# Designing a minibinder for a vancomycin B-type resistance protein

The target is a vancomycin B-type resistance protein from Flavobacterium, or possibly one domain of it.

Target sequence: MIKRHITDLKFISKNRFAQKRPQENISGFSITIKQEIKKGTHFDNKIHNLKLASKTINQVCIYPDELFSFWKIVGNPSERNGFKKGRNIVNQKISEETGGGLCQLSGIIYHTALLANLEILERHNHSVDIYSEEERFTPLGADATVVYGYKDLRIKNNNPFPVQFKIEIEGSGISCSLNSQKEIEEHHVTFNIIDKGRKIEVVTFIENKKAAISFYNKLRS

The site comprises the target's strand residues F29–K34 and V189–I193, the nearby E186 and H188, helical H111 and L115, and a loop from Y131 to L140.

The 65-residue binder starts as: GLYVSFLFYFRDPNGNLTVIWPYVQIPSDSPEDIERAFEEELAKARRELPGARFLGYQEQRYEVR

This is the structural model for those sequences.
């Protein structure tokens, strides 16, 4: 009994979540992805939601072995917390919900983490390939959907030094940098798309190692 | 329509990595149309990242019914 409780306490103490540290700013080296924020329904609200969430993400330093959690940092994307109505995907359908558009932010963070070979503890792809060709802003397989209370993005800093995501939004552009004081080896990430009829399979490789398999249902026309 | 994308990898003079994913419509999947799209998008990326060294790319194609 006592030995089991000690083991459980050791497990809990090893899984620390990164916290906001507004006075800390990590610079030196960076790995950066840039994306376009596509014009569309609720574009201004999407920009607002992205900026609001990015402000809190930009205050977080991720120390060695700490976990970045999208929702623990951003919090509930409610109107009370200042979020606006935007486009979301719910049950394989495009809909409008408060906090809509945040999946672009979680997606760019996920892709940046892959390039830095950070450890992915939780990631969820969209259930369908929802993007028309005009709307695509990231490779299929690089997406990471988030749903408050249900689907999170969780990334462990497996480096022996702290790192920090920095999100910049300017006009219709968004970038995500992973910043560090020590050089992080960049990794070549590939997304191999395989058409399986009713589904699309995407195999993600970090260099030559399989990192993820994602399945997407095709949208009915 | 046919679309092609390039995942471009750049390194600046300070050693920082920048990755850009241009995604563009092409009139056909001919080598000539793909090469033209590649050259146009690479030139645009170089203007956005002055002084950065091009390291390589990944190409993907997307077809819409």
């Amino acid at each position: 009994m006592i030995k089991r409780h000690i083991t459980d306490l050791k497990f809990i103490s090893k899984n620390r979540f990164a916290q906001k540290r507004p006075q800390e700013n990590i610079s030196g080296f960076s790995i950066t992805i840039k994306q376009e924020i596509k014009k569309g329904t609720h574009f201004d609200n999407k920009i607002h939601n992205l900026k609001l969430a990015s402000k809190t993400i930009n205050q977080v330093c991720i120390y060695p072995d700490e976990l970045f959690s999208f929702w623990k940092i951003v919090g509930n994307p409610s109107e009370r917390n200042g979020f606006k109505k935007g486009r979301n995907i719910v049950n394989q359908k495009i809909s409008e919900e408060t906090g809509g558009g945040l999946c672009q932010l979680s997606g760019i963070i996920y892709h940046t983490a892959l390039l830095a070979n950070l450890e992915i503890l939780e990631r969820h792809n969209h259930s369908v390939d929802i993007y028309s060709e005009e709307e695509r802003f990231t490779p299929l397989g690089a997406d990471a959907t988030v749903v408050y209370g249900y689907k999170d993005l969780r990334i462990k800093n497996n480096n022996p030094f702290p790192v920090q995501f920095k999100i910049e939004i300017e006009g219709s552009g968004i970038s995500c940098s992973l910043n560090s004081q020590k050089e992080i080896e960049e990794h070549h990430v590939t997304f191999n798309i395989i058409d399986k009829g009713r589904k699309i399979e995407v195999v993600t490789f970090i260099e030559n190692k399989k990192a993820a398999i994602s399945f997407y249902n095709k949208l009915r026309s | 329509g046919l679309y092609v994308s390039f995942l471009f990898y750049f390194r600046d003079p300070n050693g920082n990595l920048t990755v850009i994913w241009p995604y563009v419509q092409i009139p056909s999947d001919s080598p000539e149309d793909i090469e033209r799209a590649f050259e146009e998008e690479l030139a645009k990326a170089r203007r956005e990242l002055p002084g950065a060294r091009f390291l390589g790319y990944q190409e993907q194609r997307y077809e819409v019914r």

All structures and outcomes here are computed, and none is measured in the laboratory. Each candidate is made from, and compared with, the best design so far, called the reference.

## L17M+W21F

What does L17M+W21F do to the starting design?

Prediction: The candidate is predicted to bind much better and becomes the reference. Both positions lie on the binder's second strand. M17 keeps leucine's backbone hydrogen bonds to target S30 and T32 and its packing against I31 and E186, and also reaches L115. F21 rests on target R136–P139 as tryptophan did, while binder L7 gains target P139 and binder V19 gains target I33. The smaller ring may let the surfaces settle together, but this candidate cannot separate the two substitutions.

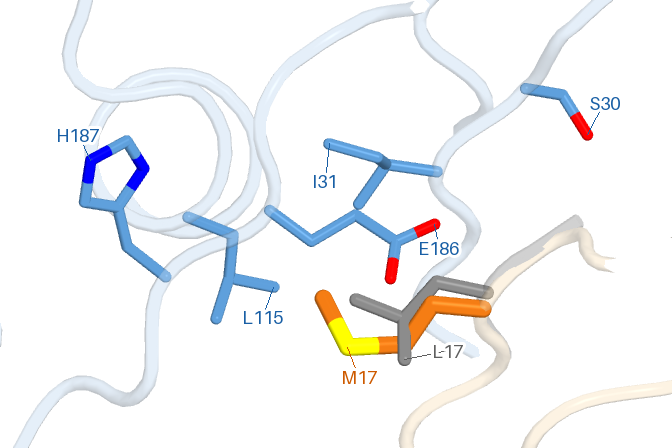
L17M near target S30, I31, L115 and E186, with the old side chain gray, the new one orange and target residues blue. Only one of the repeated predictions is pictured each time, with dashes for its possible hydrogen bonds; some don't hold up in repeat predictions, and the text doesn't count them.

## Y9D

How does Y9D, on the binder's first strand, fare?

Prediction: The predicted effect is negative. Tyrosine lies against target L115 and H188 and hydrogen-bonds to the backbone of V189, whereas aspartate only grazes H188. Binder M17 also loses its hold on target S30, I31 and L115. A short, charged side chain probably cannot fill this partly hydrophobic space.

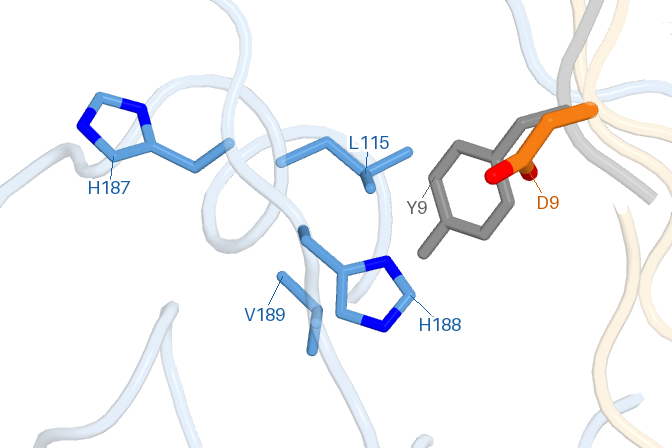
Y9D near target L115, H188 and V189.

## Y23I

What follows from Y23I, on the third strand?

Prediction: It is predicted to be strongly deleterious. Tyrosine packs against target E133 and R136 and hydrogen-bonds to the E133 backbone. Isoleucine keeps only R136, which binder F21 no longer contacts. The branched side chain seems a poor replacement for a long, flat ring with a polar tip.

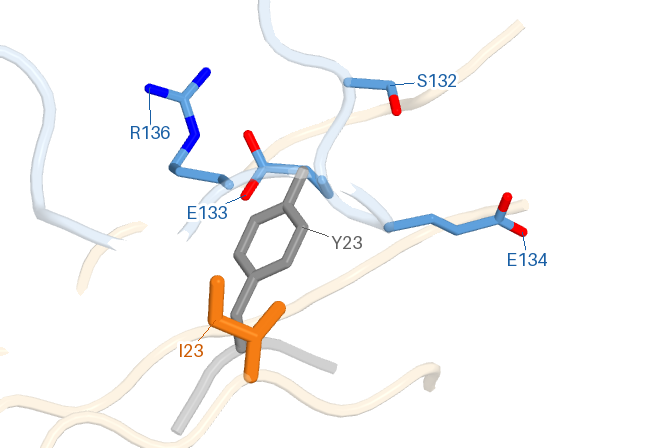
Y23I near target E133 and R136.

## G15H+Y23Q

How does G15H+Y23Q compare with the reference?

Prediction: This candidate is predicted to bind worse. On the second strand, glycine barely meets target E186, while histidine leans on target F29. Q23 retains the E133 backbone hydrogen bond and the R136 contact but stops packing against E133. Losing the ring, or glycine's backbone freedom, could each be responsible.

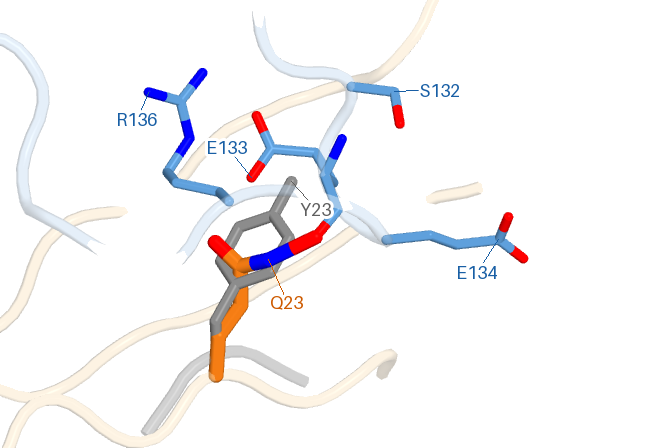
Y23Q near target E133 and R136.

## Y3R

What is the effect of Y3R, on the first strand?

Prediction: It is predicted to be neutral, and the reference stays. Tyrosine only brushes target E133 and E134, whereas arginine forms a salt bridge with E135. Binder M17 meanwhile loses its backbone bond to target S30. The charge suits this acidic stretch, but a salt bridge competing with water may add little.

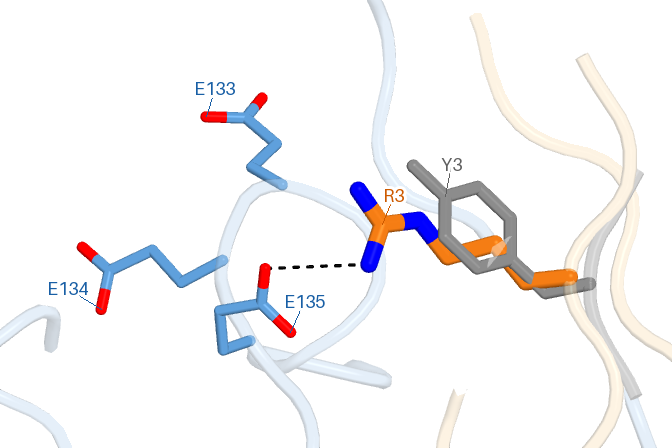
Y3R near target E133, E134 and E135.

## M17L

What happens when M17L restores the starting residue?

Prediction: The predicted effect is positive, and this becomes the reference. Leucine keeps the backbone bond to target T32 and the contact with E186, but gives up S30, I31 and L115. Binder Q60 gains target P139. These contacts do not readily explain the gain. The design now differs from the start only by W21F, which identifies that substitution as the source of the earlier improvement.

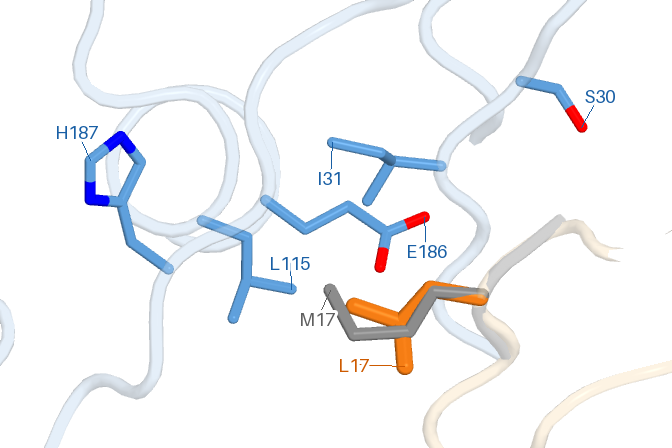
M17L near target S30, I31, L115 and E186.

## G15L

What does G15L do?

Prediction: It is predicted to be harmful. Like glycine, leucine hardly reaches target E186. Binder Y3 gains a hydrogen bond to target E133, and binder Q60 loses target P139. Glycine tolerates backbone angles that other residues resist, so the cost may lie in the binder's own shape, which would also fit the G15H candidate.

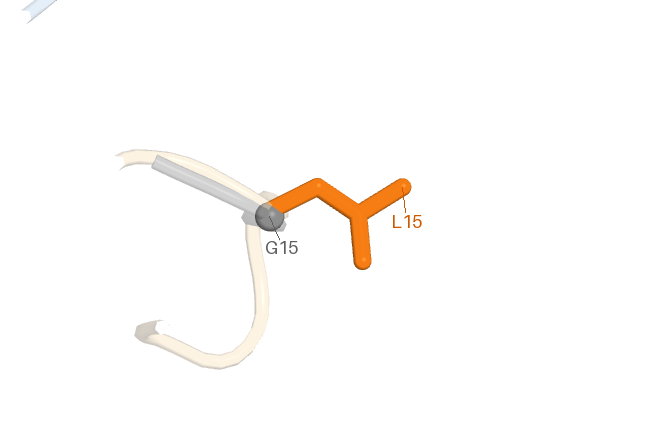
G15L, with no target residue close enough to be drawn.

## Y3Q

How does the binder respond to Y3Q?

Prediction: It is predicted to bind worse. In this reference tyrosine rests against target E133, but glutamine finds no lasting partner, and binder V64 loses target S132. Given the arginine result, this position may need either a broad ring or a long, positive side chain to engage the acidic loop.

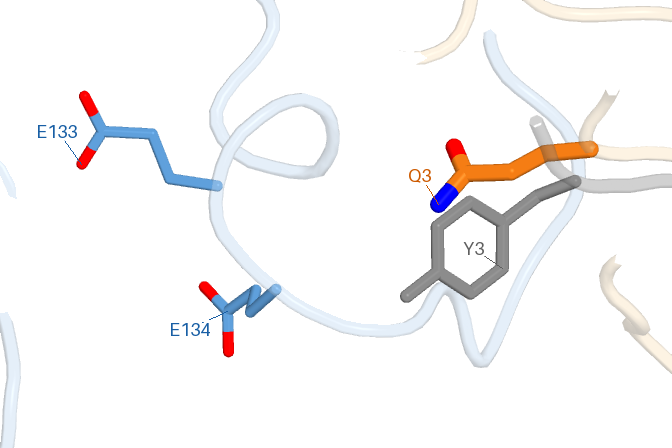
Y3Q near target E133 and E134.

## N16D

What comes of N16D, on the second strand?

Prediction: The substitution is predicted to be deleterious. Asparagine packs against target F29 and S30 and hydrogen-bonds to the S30 backbone. Aspartate adds another hydrogen bond to S30 but loses F29. A negative charge may sit less comfortably than a neutral amide near this aromatic residue and the target's acidic E186.

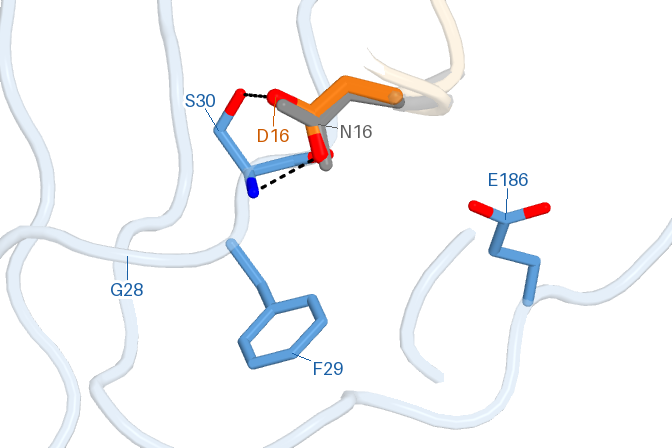
N16D near target F29, S30 and E186.

## D29F

What about D29F, in a binder loop?

Prediction: It is predicted to be beneficial and is carried forward in the new reference. Neither side chain makes steady contact with the target. Elsewhere, binder R65 gains target S221, binder Y9 loses target L115 and H188, and binder V19 loses target L115. The contacts leave the gain unexplained, and it may arise indirectly through the binder's conformation.

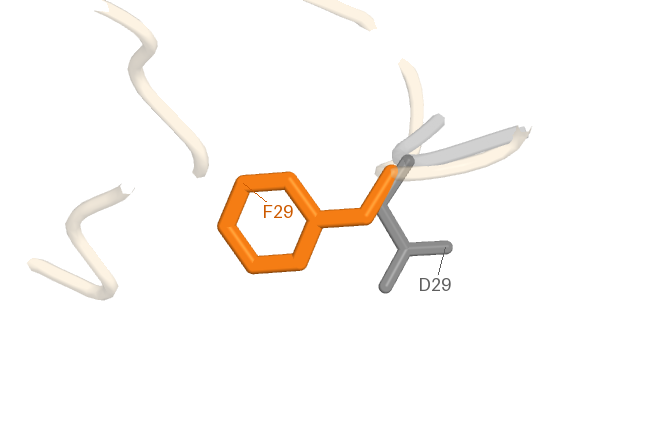
D29F, with no target residue close enough to be drawn.

## T18I+Y23I

How does T18I+Y23I fare?

Prediction: The predicted effect is negative. On the second strand, I18 packs against target K34 as threonine did, and I23 contacts target R136 as tyrosine did. However, binder F21 loses its backbone bond to target K34, and binder R65 loses target S221. Y23I is the likelier cause given its earlier result, though T18I is not tested alone.

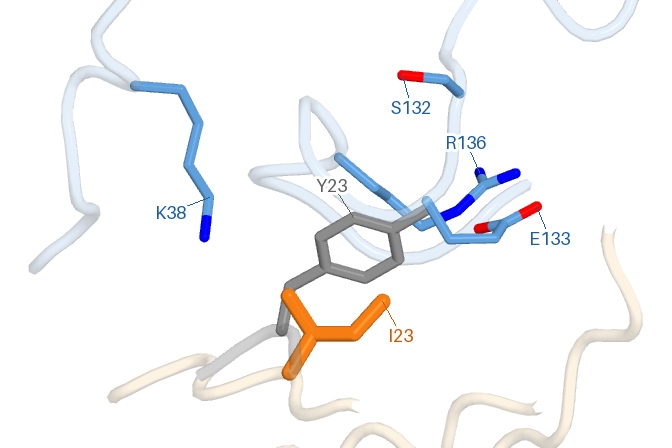
Y23I near target E133 and R136.

## L17R+E48Q

What does L17R+E48Q bring?

Prediction: The pair is predicted to be very harmful, and the complex cannot be modelled with confidence. In the reference, L17 pairs with the backbone of target T32 and packs against E186, while E48, on the binder's helix, skims target K34. Arginine may disturb the fit near the target's hydrophobic I31 and L115, and glutamine removes a charge complementary to K34. Their effects cannot be separated.

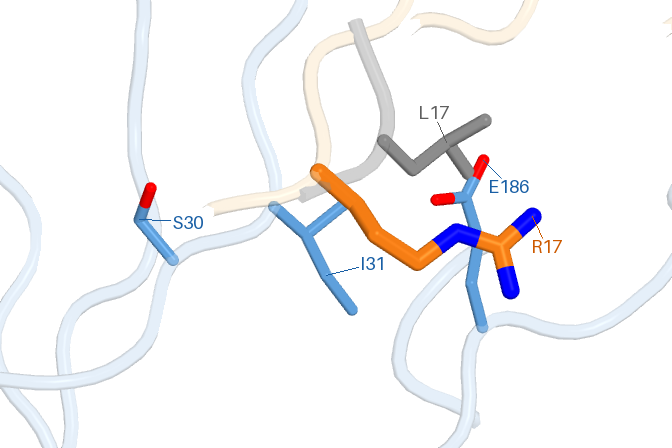
L17R near target S30, I31 and E186.

## Y9F+Q58G

What is the outcome of Y9F+Q58G?

Prediction: This candidate is predicted to bind far worse, with no reliable placement on the target. In the reference, binder Y9 and fourth-strand Q58 both hydrogen-bond to the backbone of target V189, and Q58 also lies against target T190. Phenylalanine lacks the hydroxyl, and glycine removes the amide and tends to weaken strands. Losing both anchors is a plausible cause, but neither substitution is isolated.

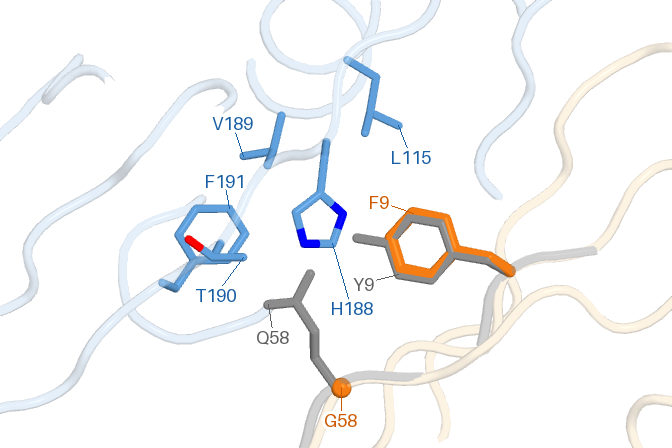
Y9F+Q58G laid onto the earlier design's pose, near target H188, V189 and T190.

## T18S+Y23N

How does T18S+Y23N compare?

Prediction: The predicted effect is strongly negative. Serine gives up threonine's packing against target K34 and only grazes T32. N23 still contacts target R136 and adds a hydrogen bond to its backbone, and binder Y9 regains target L115 and H188. These additions apparently cannot make up for the smaller side chains, though either substitution could dominate.

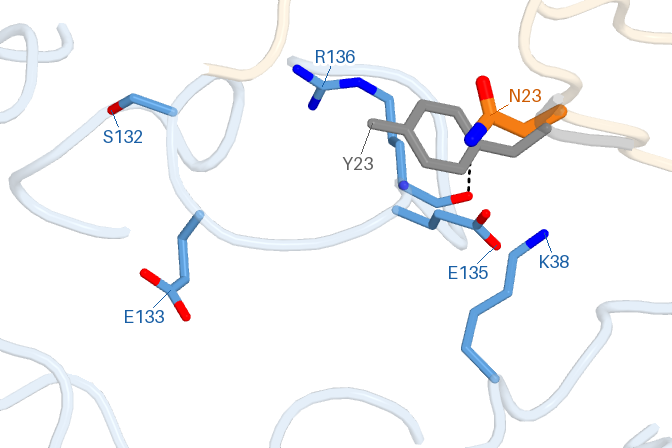
Y23N near target E133 and R136.

## Y9D

What does Y9D do in the current reference?

Prediction: It is predicted to be highly deleterious. Tyrosine's hydrogen bond to the backbone of target V189 disappears, aspartate makes no steady contact, and the binder shifts on the target. As before, aspartate is probably too short and too charged for this position.

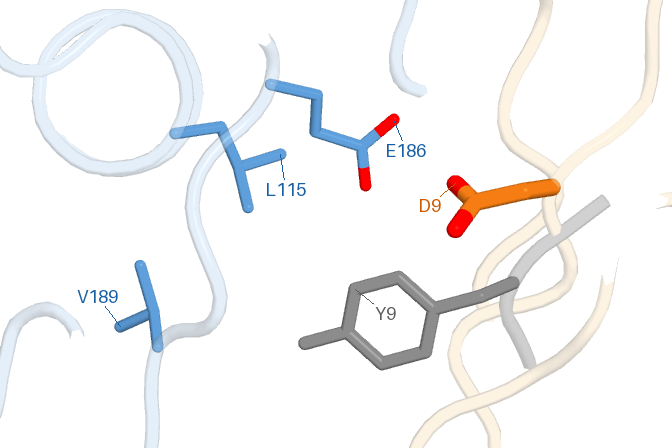
Y9D near target L115, E186 and V189.

## What the predictions favor

The best design carries W21F+D29F and is predicted to bind much better than the start.

Final sequence: GLYVSFLFYFRDPNGNLTVIFPYVQIPSFSPEDIERAFEEELAKARRELPGARFLGYQEQRYEVR

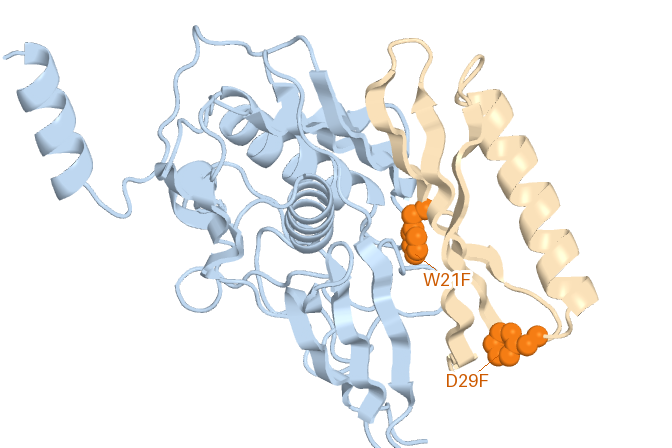
The final complex, with the target pale blue, the binder pale orange and the side chains that differ from the start as orange spheres.

The predictions favor a binder strand that pairs, through L17, V19 and F21, with the backbone of target T32 and K34. Phenylalanine is preferred to tryptophan at binder position 21, against target R136–P139, and leucine to methionine at 17. Binder Y23 lies against target R136, and every candidate replacing it is predicted to bind worse.

On the other side, binder Y9 and Q58 supply polar tips to the backbone of target V189. Binder L7 offers a hydrophobic surface to target H111 and P139, binder Q60 hydrogen-bonds to target L140, and binder R11 forms a salt bridge with target E186.

The predictions also favor glycine at binder position 15, asparagine at 16, tyrosine or arginine at 3 and, for unclear reasons, phenylalanine at 29. They argue against aspartate at 9 or 16, glutamine at 3, the paired substitutions L17R+E48Q and Y9F+Q58G, and trading ring packing for an extra hydrogen bond.